# Nanobody substitutions against a Flavobacteriales receiver domain

Target, a Cyclic-phosphate processing Receiver domain-containing protein: MKKTPPSYLFLDDLRIPSEAYSYPFNPIFLEKDWIIVCSYSEFVEWITQNGLPDCVSFDHDLSDVESLQEKTGFDCANWLVEYCMDNRLDCPAFYCHSMNPVGKSKILGLLMQFKSFQKSQ

Starting nanobody, numbered sequentially along the chain: QVQLQESGGGLVQAGGSLRLSCAASGRTDIIQAMGWFRQAPGKEREFVATVKWSSGSTVYADFVKGRFTLSRDNAKNMVYLQMNSLKPEDTAVYYCGASNALSRLKKVEWFQYWGQGTQVTVSS

The two are predicted to dock like this:
């Protein structure tokens, strides 16, 4: 029997967790070993290949200079919700480290609503 | 945390070969890429070669021009750099690096874990 260490997924195309430590009272970004995905495609690929992480922290504004269709952290959160529903998985722990207040509100609102829905089941 | 241990450096004549090894230990489950960077005296640390851990795909710096081959051993958490046709300008300290990011494979600032470095000296 192998104990699987918890997995922490950090979505940001520009910063690593130590650089996003602009939240002076949230040590998790410095204390945990985060896996970093830099785009919607990387987010989907990693989870599809490795399974649902135990925790995700989202940025909202993602650059995708190789694509005509820009995907955001909100799109990643939507995909995550669909993935959890399709696979009957509980919503992981989540944070949003975005400095975009509208994007942050959208991501947290979606995930909080999803988590509440799951508790009512 | 990830720990990296390099080996295989040394002195070699121009045209010769060396094989560098790097062993990863600790939280190896978070490694998404491993590779080699080098730093000559008075220069910035520069990209040499990186492999994506999951797929095995590799990228090389332009100056390699087929002379170096990066390979990995998943079971042992090892990467190897086979360096052939060595030139005096390849003289540098070679560093093994590991990254928990799926991309940015050529950018030194995106590698979070480093070995101590191993000296490669190519005499003319």
């Amino acid at each position: 029997m192998k104990k699987t260490p918890p997995s922490y997924l950090f979505l940001d195309d520009l910063r690593i967790p130590s650089e996003a430590y602009s939240y002076p009272f949230n040590p998790i970004f410095l204390e945990k070993d985060w896996i970093i995905v830099c785009s919607y495609s990387e987010f989907v690929e990693w989870i599809t290949q490795n399974g649902l992480p135990d925790c995700v922290s989202f940025d909202h504004d993602l650059s995708d200079v190789e694509s005509l269709q820009e995907k955001t952290g909100f799109d990643c959160a939507n995909w995550l919700v669909e993935y959890c529903m399709d696979n009957r998985l509980d919503c992981p722990a989540f944070y949003c480290h975005s400095m975009n207040p509208v994007g942050k509100s959208k991501i947290l609102g979606l995930l909080m609503q999803f988590k509440s829905f799951q508790k009512s089941q | 945390q990830v720990q990296l241990q390099e080996s295989g450096g040394g002195l070699v004549q121009a045209g010769g070969s060396l094989r560098l090894s790097c062993a990863a230990s600790g939280r190896t489950d978070i490694i998404q890429a491993m590779g080699w960077f080098r730093q000559a005296p008075g220069k910035e640390r520069e990209f040499v070669a990186t492999v994506k851990w999951s797929s095995g795909s590799t990228v090389y710096a332009d100056f390699v021009k087929g002379r170096f081959t990066l390979s990995r051993d998943n079971a042992k958490n090892m990467v190897y750099l086979q360096m052939n046709s060595l030139k005096p300008e390849d003289t540098a300290v070679y560093y093994c690096g590991a990254s928990n990011a799926l991309s940015r494979l050529k950018k030194v600032e995106w590698f979070q874990y480093w070995g101590q470095g191993t000296q490669v000296t190519v005499s003319s």

All structures and binding effects here are computed predictions, not measurements.

## 1. D29S and S103G

The binder's D29, in CDR1, grazes target P5, and its S103, in CDR3, hydrogen-bonds to target E42. Will D29S with S103G let it engage the target more strongly?

No, predicted binding is far weaker, so the starting design remains the incumbent, the best so far. No reliable pose emerges. Losing the serine hydroxyl may matter, but the substitutions are not tested separately.

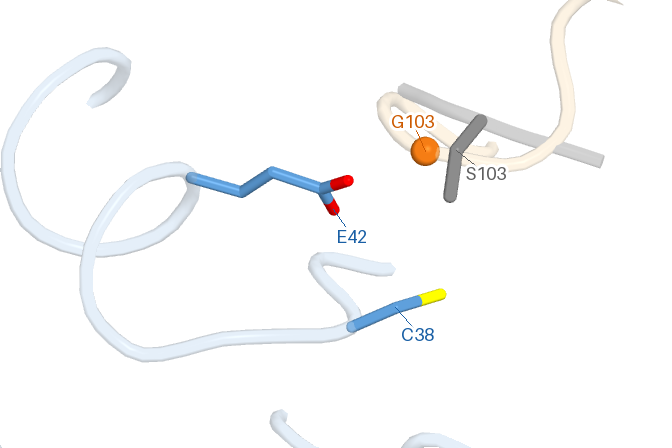
S103G near target C38 and E42, with the old side chain gray, the new orange and the target's residues blue. The close-ups each come from a single predicted structure, whose polar contacts are dashed; only those that persist from model to model count as bonds in the text.

## 2. S54P and L102G

S54, in CDR2, has no lasting target contact. L102, in CDR3, makes a backbone hydrogen bond with target I36 and rests against V37, E42 and W46. Do S54P and L102G compromise binding?

Yes, binding is predicted to weaken, and the incumbent stays. The binder's placement becomes uncertain. Glycine removes the nonpolar side chain and may loosen CDR3, though the proline could also contribute.

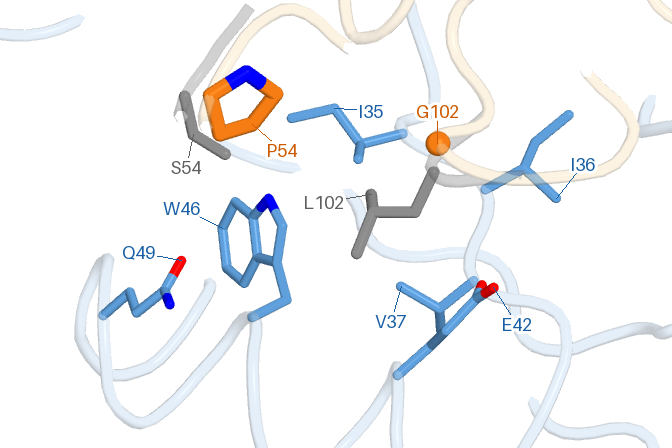
L102G and S54P with target I35, I36, V37, E42, W46 and Q49.

## 3. D29S and L102R

What would you expect if D29S, beside target P5, were combined with L102R, where leucine meets target V37, E42 and W46?

Expect much weaker binding, with no dependable pose. Neither substitution is kept. Despite the acidic E42 nearby, a long, charged arginine may suit this partly nonpolar site poorly. The share due to D29S is unknown.

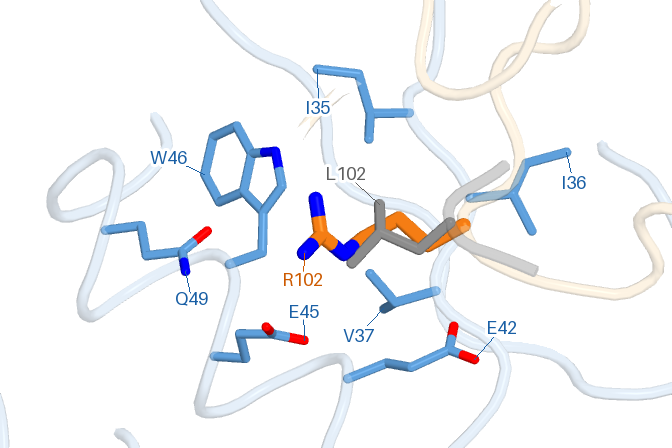
L102R beside target residues including V37, E42, E45 and W46.

## 4. N100R

N100, in CDR3, lies against target W34 and hydrogen-bonds to the backbones of W34 and I36. Will N100R strengthen the interaction?

No, predicted binding is about the same, and the incumbent stands. Arginine preserves those contacts and adds packing and a salt bridge with target D33, while binder W110 loses touch with target D13. An extra charge pair need not bring a net gain.

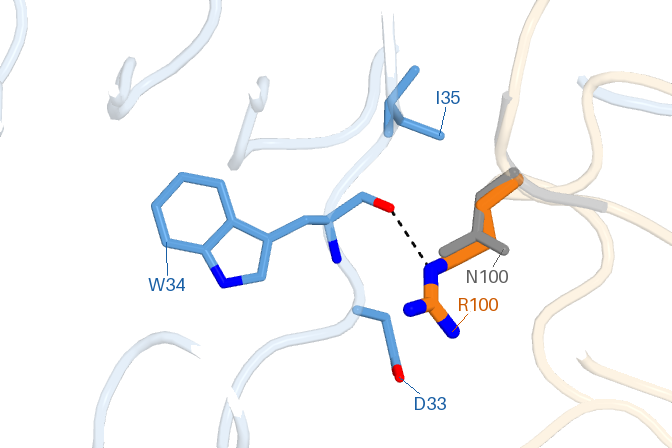
N100R beside target D33, W34 and I35.

## 5. R104K and V108P

In CDR3, R104 hydrogen-bonds to the backbone of target D13 and leans on C38, while V108 makes no consistent contact. Do R104K and V108P compromise binding?

They don't; they are predicted to strengthen it, and this candidate becomes the incumbent. Lysine repeats arginine's contacts and proline adds none, so contacts do not explain the gain. Proline might stiffen the loop favorably, but neither substitution can be credited alone.

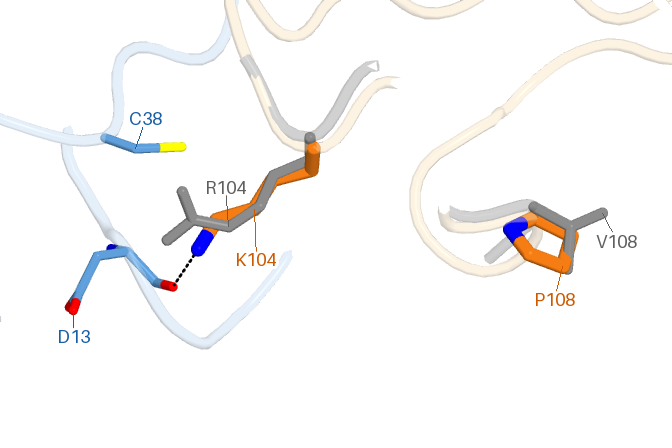
R104K and V108P with target D13 and C38.

## 6. N100R and L102V

N100 bonds to the backbones of target W34 and I36, and L102 bonds to I36 while touching V37, E42 and W46. What would you expect from N100R with L102V?

Expect stronger binding, probably; both substitutions enter the incumbent. The backbone bonds persist, and R100 forms a salt bridge with target D33. The shorter V102 still touches V37 and E42 but leaves W46, which now hydrogen-bonds to binder Q32.

Valine's liking for extended backbone may help it pair with the target strand. N100R alone changed little, which points toward valine, but that comparison used an earlier incumbent.

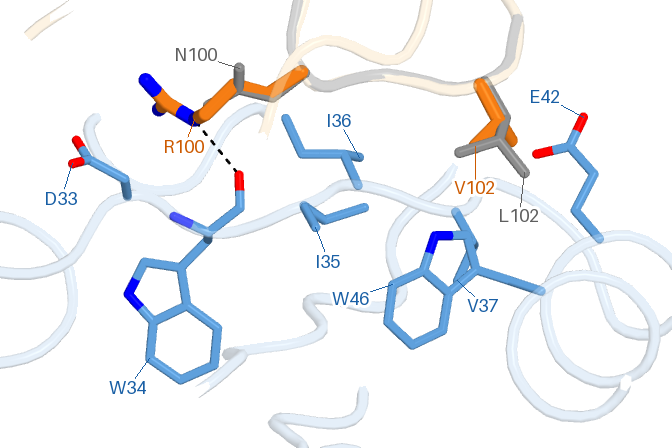
L102V and N100R along target D33 to V37, with E42 and W46.

## 7. S103D

S103 hydrogen-bonds to E42, on a target helix. Will S103D let the binder hold on more strongly?

No, modelled binding falls sharply, and the incumbent stays. There is no trustworthy pose. Aspartate probably fails because it replaces a hydrogen-bond donor with a negative charge facing another.

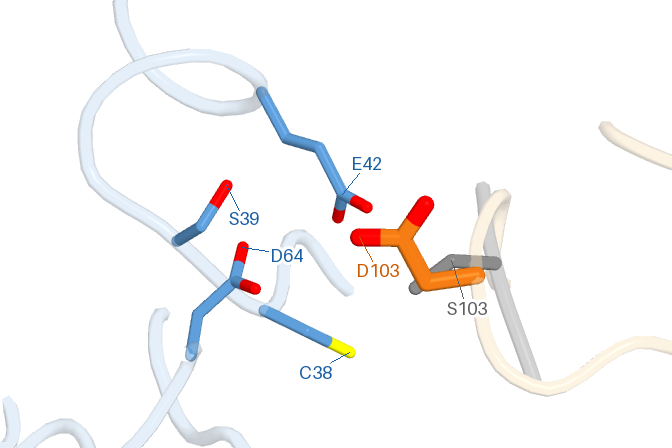
S103D laid onto the earlier design's pose, near target C38, S39, E42 and D64.

## 8. Q32R and S54A

Q32, in CDR1, rests on target I35 and hydrogen-bonds to W46, while S54 just brushes target Q49. Do Q32R and S54A compromise binding?

Yes, severely in the prediction, so both are dropped. The binder finds no settled position. Glutamine can accept a hydrogen bond from tryptophan's ring NH, whereas arginine cannot. That is a plausible cause, though S54A is not ruled out.

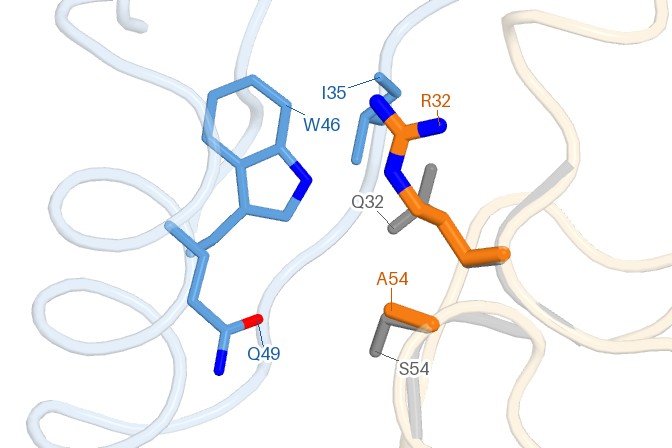
Q32R and S54A laid onto the earlier design's pose, with target I35, W46 and Q49.

## 9. V102I and W110D

V102 bonds to target I36 and touches V37 and E42. W110, in CDR3, spreads across target D13, L14, R15, I16, I36 and C38. What would you expect from V102I with W110D?

Expect far weaker binding and no reliable pose; the incumbent holds. Aspartate seems the likelier cause, replacing a broad ring with a charge near D13 and nonpolar residues. Isoleucine's own effect remains unresolved.

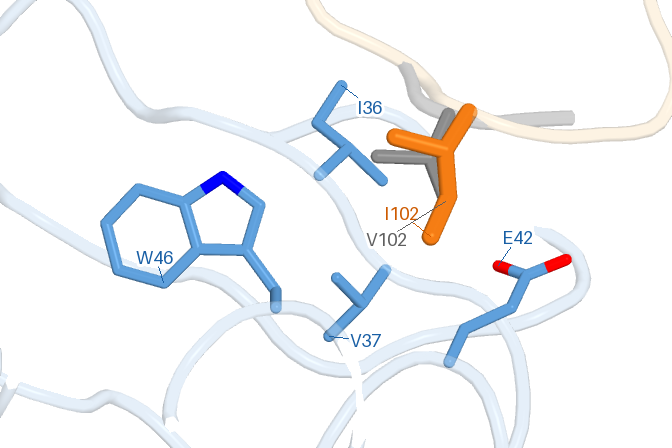
V102I laid onto the earlier design's pose, with target I36, V37, E42 and W46.

## 10. D29I and Q32M

D29 skims target P5, and Q32 meets target I35 and W46. Will D29I with Q32M tighten binding?

No, binding is predicted to be weaker, and neither is retained. I29 makes no stable contact. M32 still lies against I35 but loses the hydrogen bond to W46, which may account for the decline, although both positions change together.

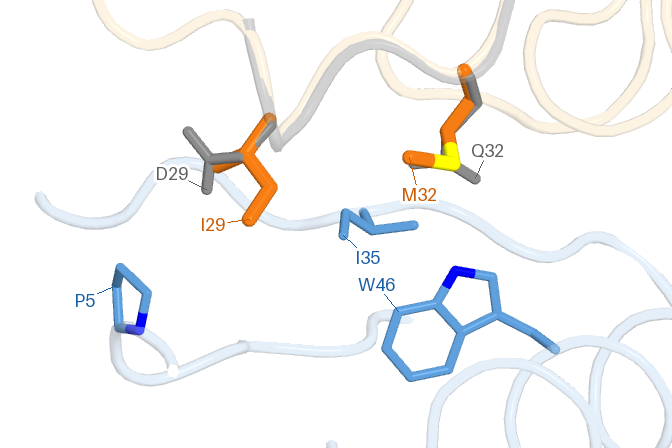
Q32M and D29I with target P5, I35 and W46.

## 11. I30V and R100T

I30, in CDR1, touches target D33. R100 packs against target D33 and W34, forms a salt bridge with D33 and bonds to the W34 and I36 backbones. Do I30V and R100T compromise binding?

No, predicted binding is essentially intact, though the incumbent stays. V30 touches D33 and I35. T100 keeps only the bonds to the target backbone, while binder Y113 and the backbone of Q1 gain hydrogen bonds to D33. These may offset the lost salt bridge, or that bridge may contribute little.

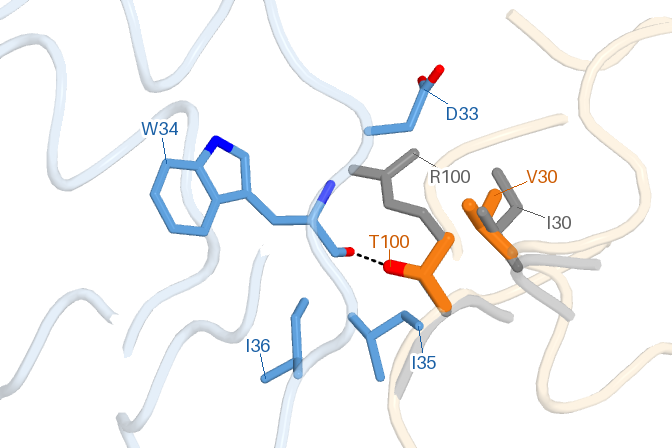
R100T and I30V beside target D33, W34, I35 and I36.

## 12. Y113E

Y113, at the end of CDR3, has only glancing contact with target D33. What would you expect from Y113E?

Expect roughly unchanged binding, which leaves the incumbent in place. Glutamate makes no persistent contact, and binder R100 loses its hydrogen bond to the target W34 backbone. Position 113 seems peripheral enough to tolerate the charge.

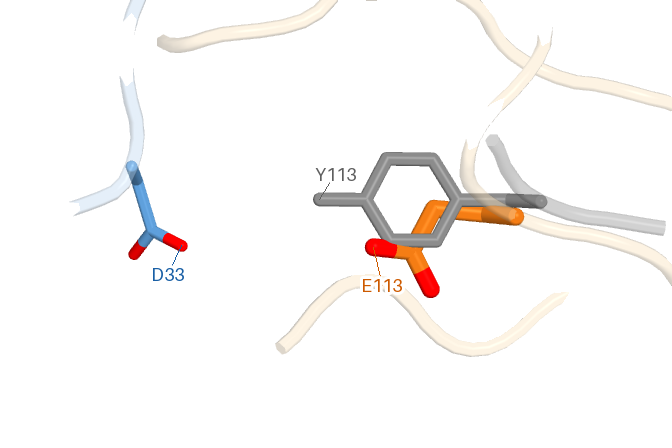
Y113E near target D33.

## 13. D29S and S103W

D29 lightly contacts target P5, and S103 bonds to target E42. Will D29S with S103W let the binder engage more strongly?

No, computed binding is far weaker, and the candidate is set aside. No convincing pose forms. Tryptophan may be too bulky for serine's place, although D29S again accompanies the change.

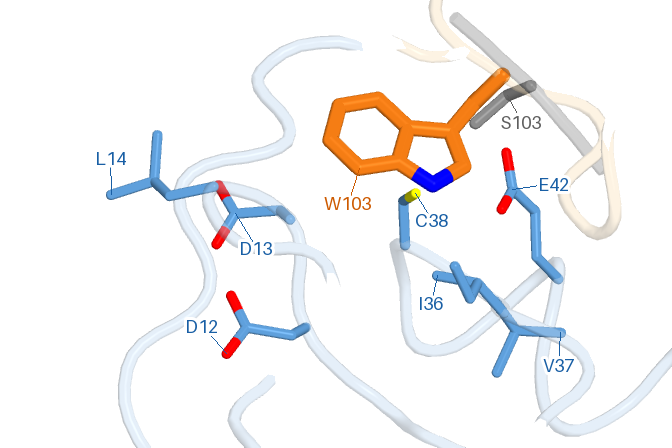
S103W laid onto the earlier design's pose, near target residues including D13, C38 and E42.

## 14. S103M

Does S103M, which replaces the hydroxyl bonded to target E42 with a flexible nonpolar chain, compromise binding?

Yes, the predicted loss is large, and the incumbent remains. The pose is again unresolved. Glycine, aspartate, tryptophan and methionine here all accompany steep losses, with aspartate and methionine tested alone. The site apparently needs a small hydrogen-bond donor.

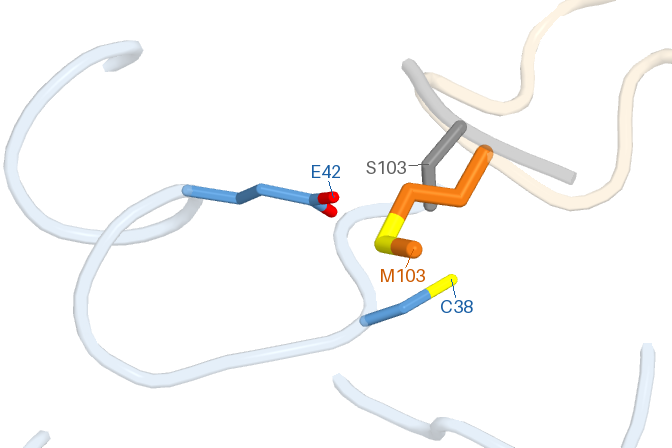
S103M near target C38 and E42.

## 15. W110Y

W110 covers target D13 through I16, plus I36 and C38. What would you expect from W110Y?

Expect stronger binding, probably; this candidate becomes the incumbent. Tyrosine packs against only I16, so the contacts do not account for the improvement. A smaller aromatic ring may let CDR3 settle more comfortably.

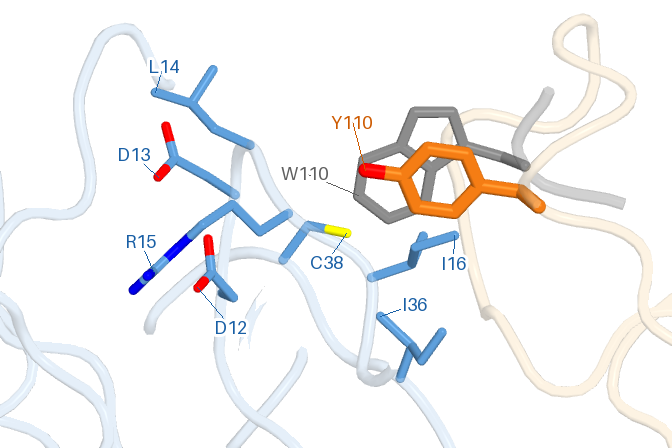
W110Y with target D12 through I16, I36 and C38.

## 16. I30N and Y110T

I30 rests against target D33, and Y110 against target I16. Will I30N with Y110T strengthen binding?

No, predicted binding is much weaker, and the incumbent stays. N30 hydrogen-bonds to the D33 backbone and touches I35, but T110 has no sustained contact. Binder R27 also leaves target P5, and R100 loses its salt bridge to D33. Removing the aromatic ring may be responsible, though I30N could share the blame.

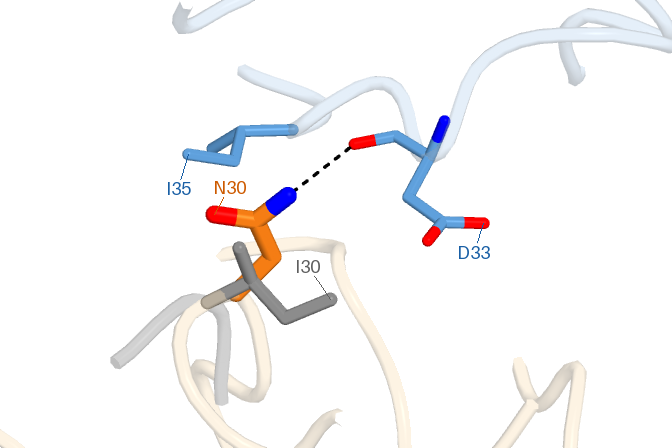
I30N beside target D33 and I35.

## The resulting design

Candidate 15 is the best overall, carrying N100R, L102V, R104K, V108P and W110Y. Its predicted binding is far better than the starting design's, with moderate confidence in the interface.

Final sequence: QVQLQESGGGLVQAGGSLRLSCAASGRTDIIQAMGWFRQAPGKEREFVATVKWSSGSTVYADFVKGRFTLSRDNAKNMVYLQMNSLKPEDTAVYYCGASRAVSKLKKPEYFQYWGQGTQVTVSS

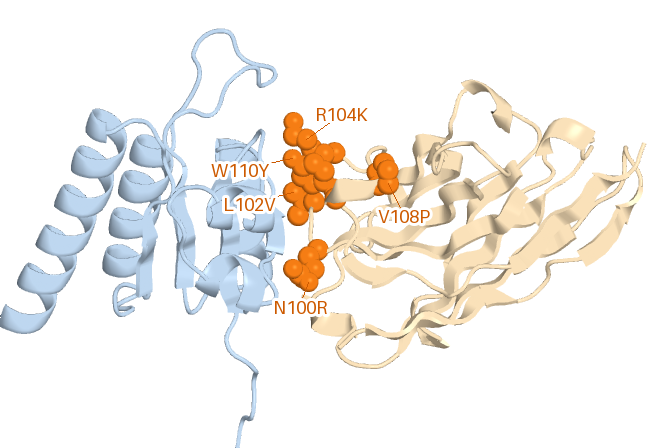
The final complex, with the target pale blue, the binder pale orange and side chains that differ from the start as orange spheres.

## What this target wants

The predictions favor a CDR3 that pairs with the target strand at I36 through the backbones of binder positions 100 and 102, with A101 resting on I36. Position 100 appears tolerant of asparagine, arginine or threonine. Position 102 seems to need a nonpolar side chain, with valine in the best design.

Serine at 103, bonded to target E42, is the clearest preference. Lysine at 104 reaches the target D13 backbone and C38, and is favored together with proline at 108. Position 110 appears to want an aromatic ring against target I16, preferably tyrosine.

In CDR1, the models support glutamine at 32 for target I35 and W46, a nonpolar residue at 30 beside D33, and the untested R27 salt bridge to D33. They argue against replacing S103 and, less certainly because the substitutions came in pairs, against glycine or arginine at 102, arginine or methionine at 32, and small polar residues at 110.